Editing a nanobody against 3-hydroxyanthranilate 3,4-dioxygenase

The target is a bacterial 3-hydroxyanthranilate 3,4-dioxygenase: MRVINFRKKFDQFDELWSPRIIAQMNDNDFKLVRIKGEFEWHSHSDTDEVFIVLDGQLVLEMRAGAVTIGSGEMFVVSAGVEHRPVAEEECRLLLIEKQGTSNTGDQPGAGKGKVGIPA

The starting nanobody, numbered sequentially along its chain: DVQLVESGGGLVQPGGSLRLSCAASGRASRLYVSGWFRQAPGKEREFVVAIYLGGSTTDAVSLEGRFTISRDNAKNTVYLQINSLRPEDTAVYYCASVRDVVIFNFGDLGGWDYWGQGTLVTVSS

Here is the predicted structure of the unmutated complex.
């Protein structure tokens, strides 16, 4: 429909860890999120999750290792892989994952997680 | 630039416990990952457990939670608590660390920046 400008979309919210759905393709959501600090360990049994760093830097901690993802880089977490995003300073992400996926994953406490707010 | 020195190894009986220490010196602040490996006689060195700078821990699934890592930032020291020791735990135990994570798999020995010389744990059979 129209060109999406990530900076303009980020200007619409300041809340950390609060994904905003900016587009959909087939059964996937494209989500913008601001992150800082440490999130909880979680996994998504029914979807891969794409992390694209638009600004800043993220360490993605996993049980078998870790990766640092910088601006202009991406990483795909396979379905079922437990992970924990960590950002020392604010990092701006584009996430791509199946519609309806909560940011806290499939675990019992996930009922307090966030699926995303249409932007 | 970073030196790691393990201590606390020795001879123990099955069912016993040991606490290993890994003292870091030099430019030892902000080591993002610290961990323990072990190498049994005739075997390859294998990952045991790791701790991230923020305190989160992870271990090898096959070890059934008997190995607990902790850290004392004031002393730049990482500990390995080994409980319910079994003869198969007999090995040289190595501490290792990574300062900056780029692409890092715990099982990839080449991904660890610093290594200690090891401390021997012998569990009587």
């Amino acid at each position: 429909m129209r060109v999406i400008n990530f900076r303009k979309k980020f200007d619409q919210f300041d809340e950390l860890w609060s994904p905003r759905i900016i587009a959909q393709m087939n059964d996937n959501d494209f989500k913008l999120v601001r992150i800082k600090g440490e999130f909880e360990w979680h996994s998504h049994s029914d979807t891969d999750e794409v992390f694209i760093v638009l600004d800043g830097q993220l360490v993605l901690e996993m049980r078998a290792g870790a990766v640092t993802i910088g601006s202009g880089e991406m990483f795909v977490v396979s379905a079922g892989v437990e992970h924990r995003p960590v950002a020392e300073e604010e990092c701006r992400l584009l996430l791509i994952e199946k519609q309806g996926t909560s940011n806290t994953g499939d675990q019992p406490g996930a009922g307090k997680g966030k699926v995303g707010i249409p932007a | 630039d970073v030196q790691l020195v393990e201590s606390g190894g020795g001879l123990v009986q099955p069912g016993g416990s040991l606490r290993l220490s890994c003292a870091a010196s030099g430019r030892a602040s902000r080591l993002y990952v610290s961990g323990w490996f072990r190498q049994a006689p005739g075997k390859e060195r294998e990952f045991v457990v790791a701790i991230y700078l923020g305190g989160s821990t992870t271990d090898a699934v096959s070890l059934e939670g008997r190995f607990t890592i902790s850290r004392d930032n004031a002393k730049n020291t990482v500990y390995l608590q080994i409980n319910s020791l079994r003869p198969e735990d007999t090995a040289v135990y190595y501490c290792a660390s990574v300062r900056d994570v780029v692409i890092f798999n715990f099982g990839d020995l080449g991904g660890w920046d610093y290594w200690g010389q090891g401390t021997l744990v012998t569990v009587s059979s």

Every structure and binding effect described here comes from computation, not measurement.

Does I103T+F104V help or hurt predicted binding? In the binder's CDR3, Ile103 only grazes the target's Ala66 and Val67, while Phe104 forms a backbone-to-backbone hydrogen bond with Ala66. It helps, and the pair enters the parent sequence, the best design so far. Thr103 now packs against Val67, and Val104 keeps its bond while also resting on Ala66. Short, beta-branched side chains may sit well along this target strand, though neither edit can take sole credit.

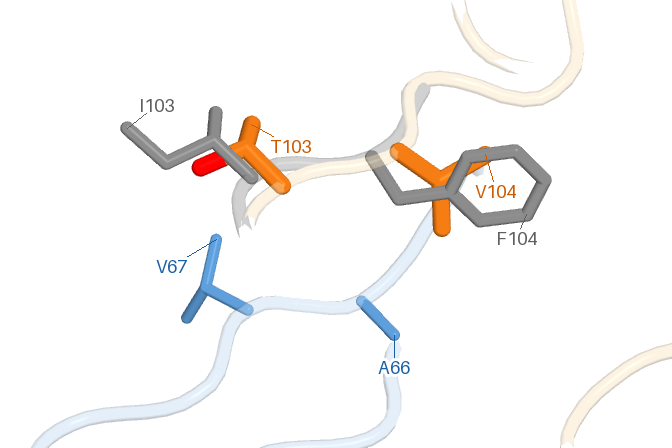
I103T+F104V beside the target's Ala66 and Val67, with old side chains gray, new ones orange and target residues blue. Dashes in these pictures mark polar contacts in a single prediction; the text counts only contacts that most of the models share.

Would Y52W+V104Q leave the binder gripping the target any differently? Tyr52, in CDR2, lies against the target's Trp41, Glu61 and Ala66 and hydrogen-bonds to the backbone of Met62 and Gly65; Val104 holds Ala66. Yes, far more weakly by prediction, so the parent stays. No reliable binding arrangement emerges. Tryptophan may be too bulky here, or glutamine may pack poorly.

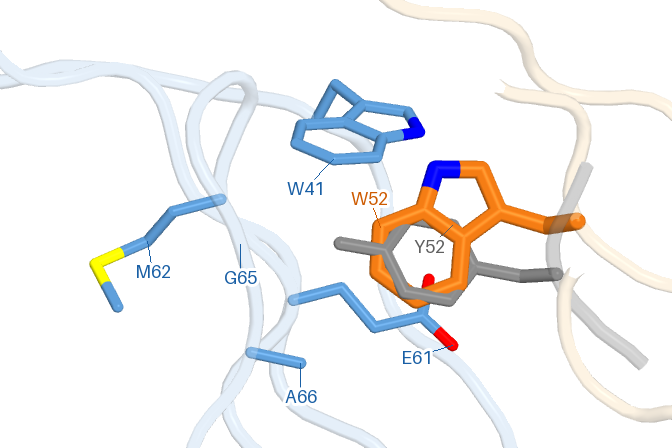
Y52W near the target's Trp41, Glu61, Met62, Gly65 and Ala66.

Which better describes the Y32G variant, a stronger binder than the parent or a weaker one? Tyr32, in CDR1, packs on the target's Val59 and Glu61 and hydrogen-bonds to Glu61. A much weaker one, as modelled, and it is dropped. The complex cannot be placed with confidence, probably because glycine offers neither a ring for packing nor a hydroxyl for bonding.

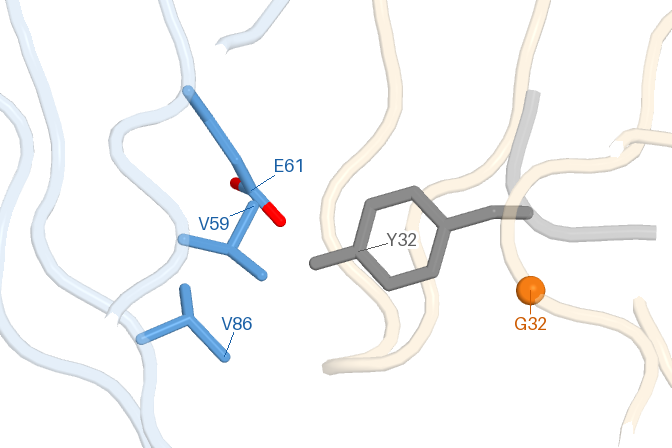
Y32G with the target's Val59, Glu61 and Val86.

How would binding shift with S56L+T58R+V101H+F106Y? In CDR2, Ser56 hydrogen-bonds to the target's Trp41 and Arg84, and Thr58 to the backbone of Arg63. In CDR3, Val101 touches Ala66, Val67 and Thr68, while Phe106 covers the Arg63 to Gly65 turn and pairs backbones with Ala64. Predicted binding weakens sharply, and the parent stands. No dependable complex forms. Every replacement is larger, and Arg58 may repel the target's Arg63, but the causes cannot be separated.

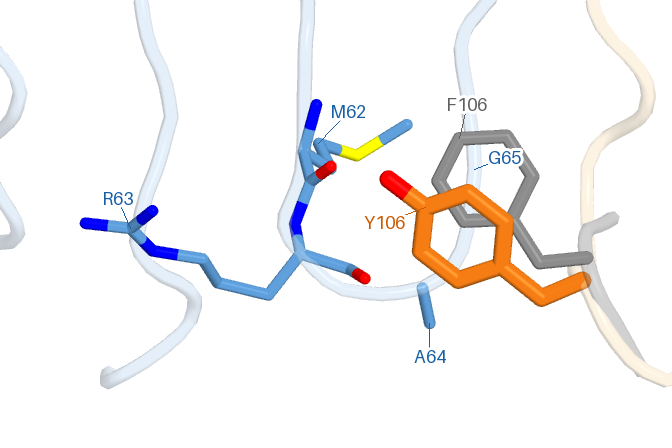
F106Y, overlaid on the earlier design's pose, beside the target's Met62 through Gly65.

Is predicted binding lower or higher after R30Y+Y32L+V104T+F106L? Arg30, in CDR1, makes a salt bridge with the target's Glu88, while Tyr32 holds Val59 and Glu61, Val104 holds Ala66 and Phe106 covers the turn. Much lower, so none is kept. The binder's placement becomes uncertain. Losing a charge pair and the aromatic rings at 32 and 106 together could explain it.

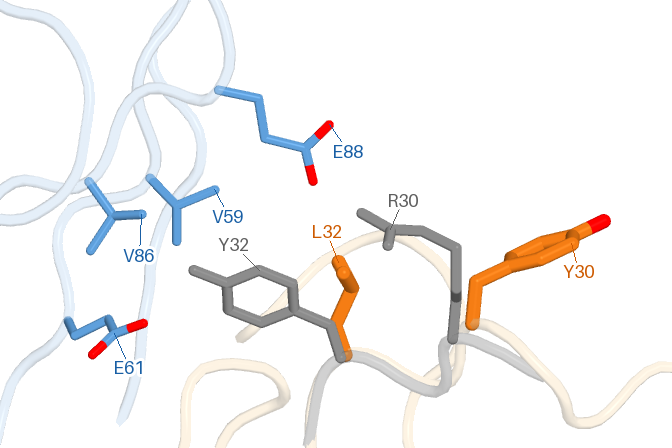
R30Y and Y32L, overlaid on the earlier design's pose, with the target's Val59, Glu61, Val86 and Glu88.

Does Y32H+Y52F+S56I+F106Y help or hurt? The old residues reach the target's Glu61 (Tyr32), Trp41 and the Met62 and Gly65 backbone (Tyr52), Trp41 and Arg84 (Ser56), and the turn (Phe106). It hurts predicted binding badly, and the parent is unchanged. There is no trustworthy structure to inspect. Histidine may fall short of Glu61, and isoleucine lacks serine's hydroxyl, but no single edit can be blamed.

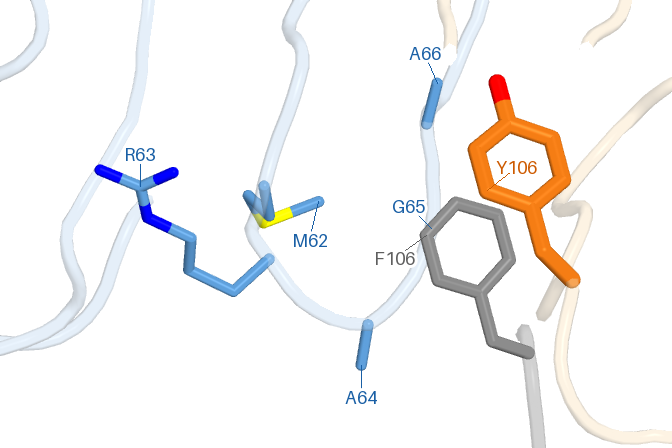
F106Y alongside the target's Met62 through Ala66.

Would F106L alone make any difference? Phe106 lies across the target's Arg63, Ala64 and Gly65, bonding to Ala64 through its backbone. Yes, the variant is expected to bind far more weakly and is set aside. It finds no convincing position on the target. Leucine could make the same backbone bond, so the broad, flat ring is probably what it lacks against this turn.

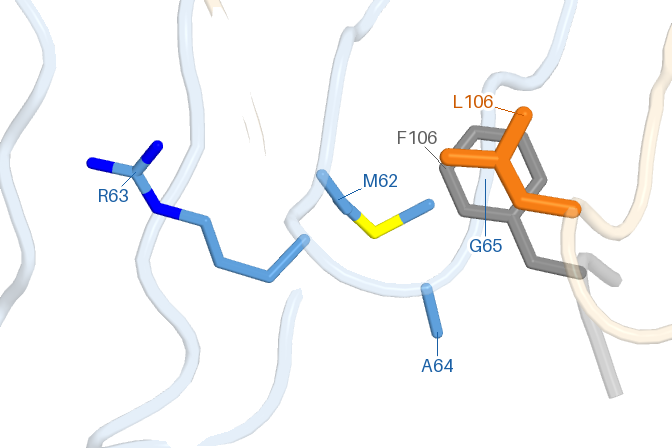
F106L against the target's Met62, Arg63, Ala64 and Gly65.

Is the A28N+Y52F+T57A+N105T variant a stronger binder or a weaker one? Ala28 has no steady contact, Tyr52 packs on the target's Trp41 and bonds to Met62 and Gly65, Thr57 bonds through its backbone to Arg63, and Asn105 brushes Ala64 and Gly65. A stronger one by prediction, and it becomes the parent sequence.

Phe52 keeps the packing on the target's Trp41, Glu61 and Ala66 without tyrosine's hydrogen bonds. Ala57 keeps the backbone bond, and Asn28 and Thr105 stay peripheral. Ser56 shifts its packing from Trp41 to Arg84 but stops bonding to Arg84, and Thr58 loses its bond to Arg63's backbone. These contacts don't explain the gain, though the hydroxyl at 52 appears dispensable.

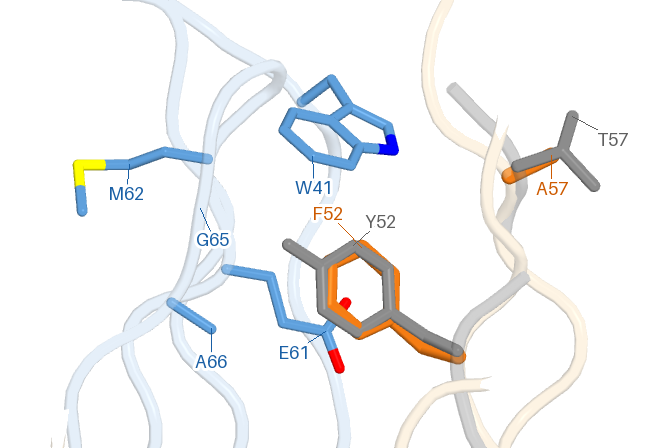
Y52F and T57A with the target's Trp41, Glu61, Met62, Gly65 and Ala66.

How would binding shift if the binder took on T103E? Thr103 rests on the target's Val67. It would probably strengthen, and the edit is carried forward. Glu103 still packs on Val67, and the binder's Val101 now reaches Val59. No salt bridge appears, so the benefit may come from a subtle resettling of CDR3.

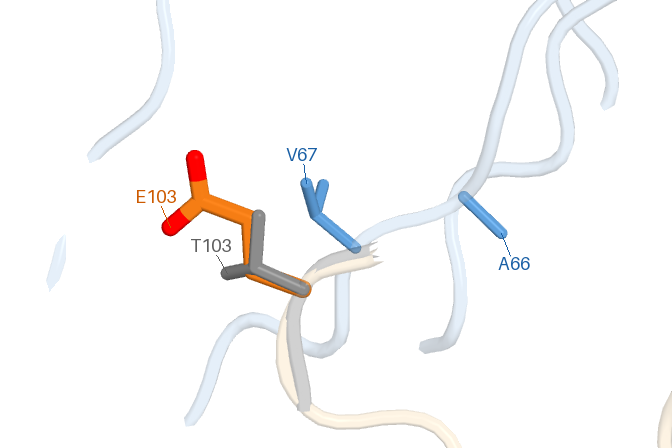
T103E next to the target's Ala66 and Val67.

Is binding lower or higher after R30T+G54D+D59N+V101A? Arg30 pairs with the target's Glu88, Gly54 and Asp59 skim Glu38 and Arg63 respectively, and Val101 packs on Val59, Ala66 and Val67. Far lower, as computed, so the parent remains. The model yields no reliable complex. The lost salt bridge, reduced hydrophobic packing and a new acid near the target's Glu38 are all plausible causes.

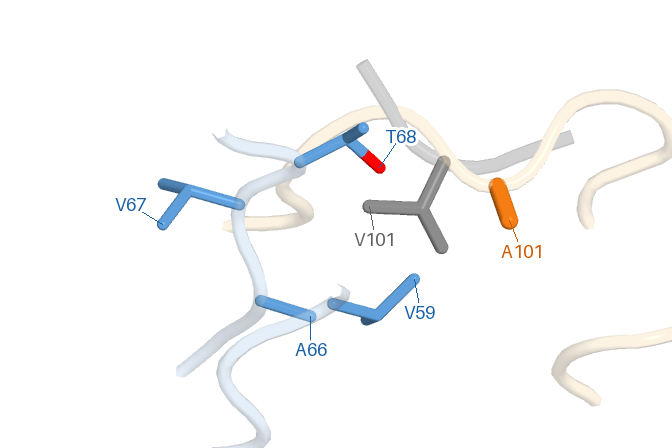
V101A, overlaid on the earlier design's pose, with the target's Val59, Ala66, Val67 and Thr68.

Does F52R help or hurt? Phe52 sits against the target's Trp41 and Glu61. It hurts predicted binding severely and is discarded. The binder no longer docks with confidence. Although arginine might pair with Glu61, this spot seems to suit a flat ring of phenylalanine's size better than a long, charged chain.

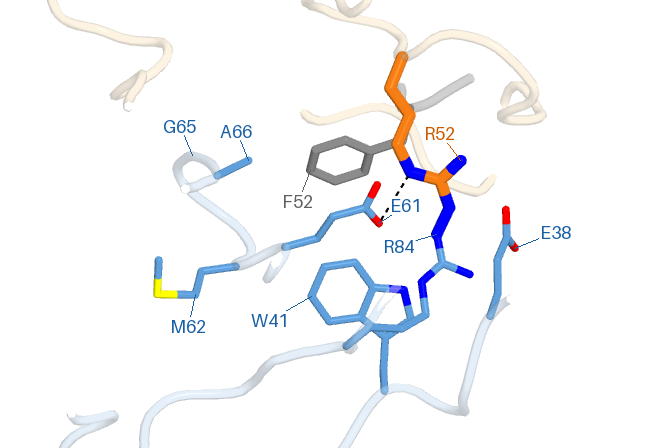
F52R among target residues including Glu38, Trp41, Glu61 and Arg84.

Would Y32F leave the binder holding on any differently? Tyr32 packs on the target's Val59 and Glu61 and hydrogen-bonds to Glu61. Yes, much more weakly in the prediction, so tyrosine stays. Phe32 retains Val59 but loses Glu61. Elsewhere, Val101 slips off Val59, and a bond from Thr58's backbone to the target's Arg63 disappears. Since the edit removes only a hydroxyl, its bond to the glutamate is likely an anchor.

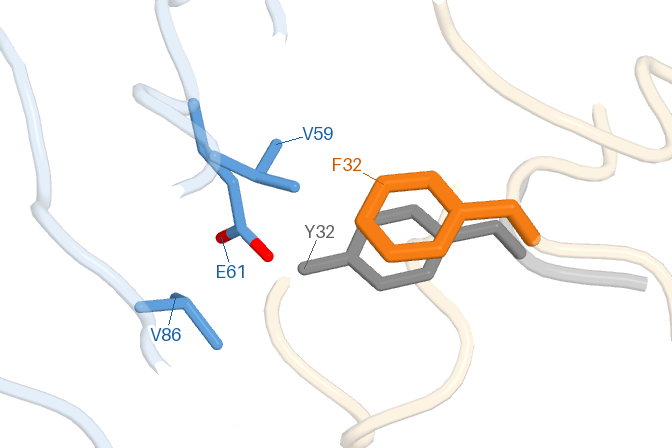
Y32F with the target's Val59, Glu61 and Val86.

Which better describes the A57G+E103D variant, stronger or weaker? Ala57 bonds through its backbone to the target's Arg63, and Glu103 packs on Val67. Neither; it is predicted to bind equivalently, and the parent is retained. Both contacts survive, although Thr58 loses its backbone bond to Arg63. Glycine can supply the same main-chain bond, and the shorter acid apparently still reaches Val67.

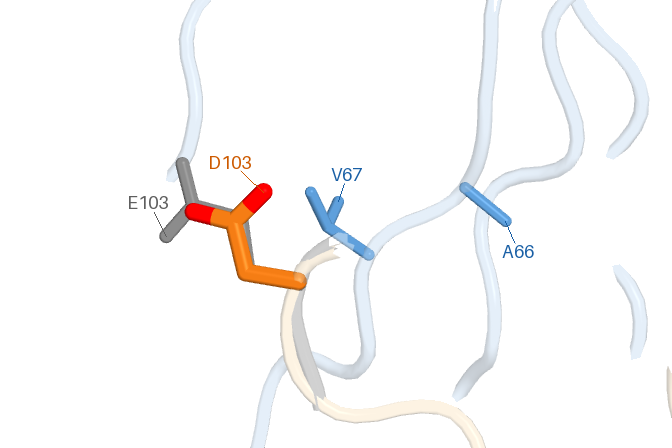
E103D beside the target's Ala66 and Val67.

How would binding shift with Y32F+E103T? Tyr32 engages the target's Val59 and Glu61, and Glu103 lies on Val67. It would likely weaken greatly, and the pair is not adopted. The resulting complex is too uncertain to read. Y32F was costly alone, and E103T reverses an earlier gain, so both probably contribute.

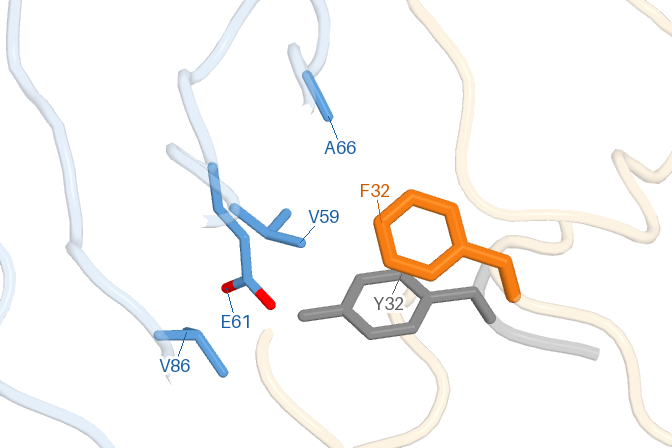
Y32F near the target's Val59, Glu61, Ala66 and Val86.

Is predicted binding lower or higher after V102K? Val102, in CDR3, forms a backbone-to-backbone hydrogen bond with the target's Thr68. Neither; it is essentially the same, so the parent stays. Lys102 keeps that bond, though Val101 loses touch with Val59. A contact made through the main chain presumably leaves the side chain some freedom.

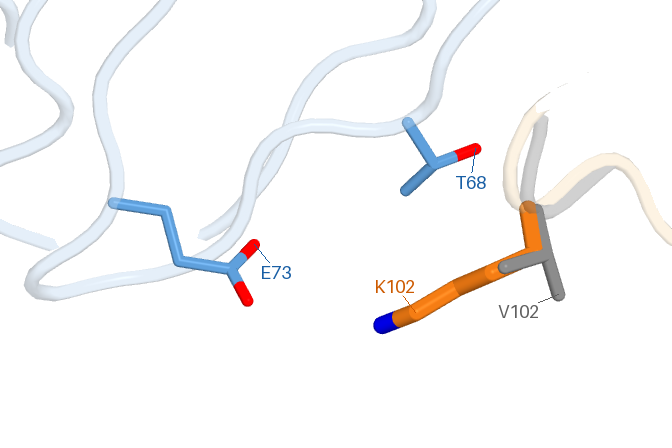
V102K with the target's Thr68 and Glu73.

The best design carries A28N+Y52F+T57A+I103E+F104V+N105T relative to the start. It is predicted to bind far better, with moderate confidence in the modelled interface: DVQLVESGGGLVQPGGSLRLSCAASGRNSRLYVSGWFRQAPGKEREFVVAIFLGGSATDAVSLEGRFTISRDNAKNTVYLQINSLRPEDTAVYYCASVRDVVEVTFGDLGGWDYWGQGTLVTVSS

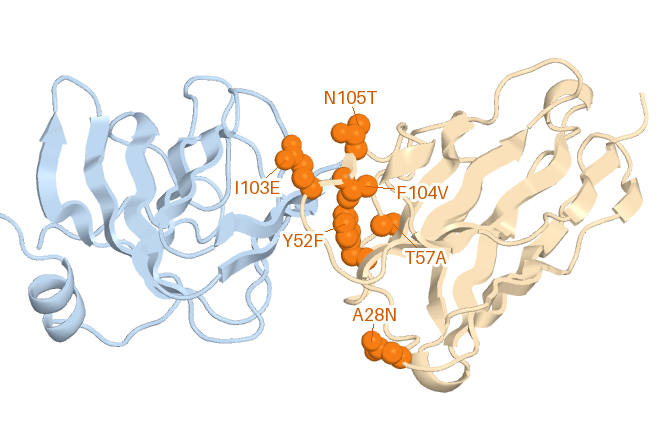
The final complex, with the target pale blue, the binder pale orange and side chains that differ from the start shown as orange spheres.

The predictions favor a binder whose CDR3 pairs backbones with the target's Ala64, Ala66 and Thr68, supported by well-placed rings. Single edits make the clearest case for tyrosine at binder position 32, bonding to the target's Glu61, and for phenylalanine at 52, against Trp41, and at 106, over the Arg63 to Gly65 turn. Compact hydrophobic valines at 101 and 104, Arg30 facing Glu88, and small polar residues at 56 and 58 also look worth keeping, though they were only changed in combinations. Position 103 seems to prefer an acid, while 57 and 102, which bond through their backbones, tolerate some variety. The edits to avoid are those that remove the hydroxyl at 32, put arginine at 52 or take away the ring at 106.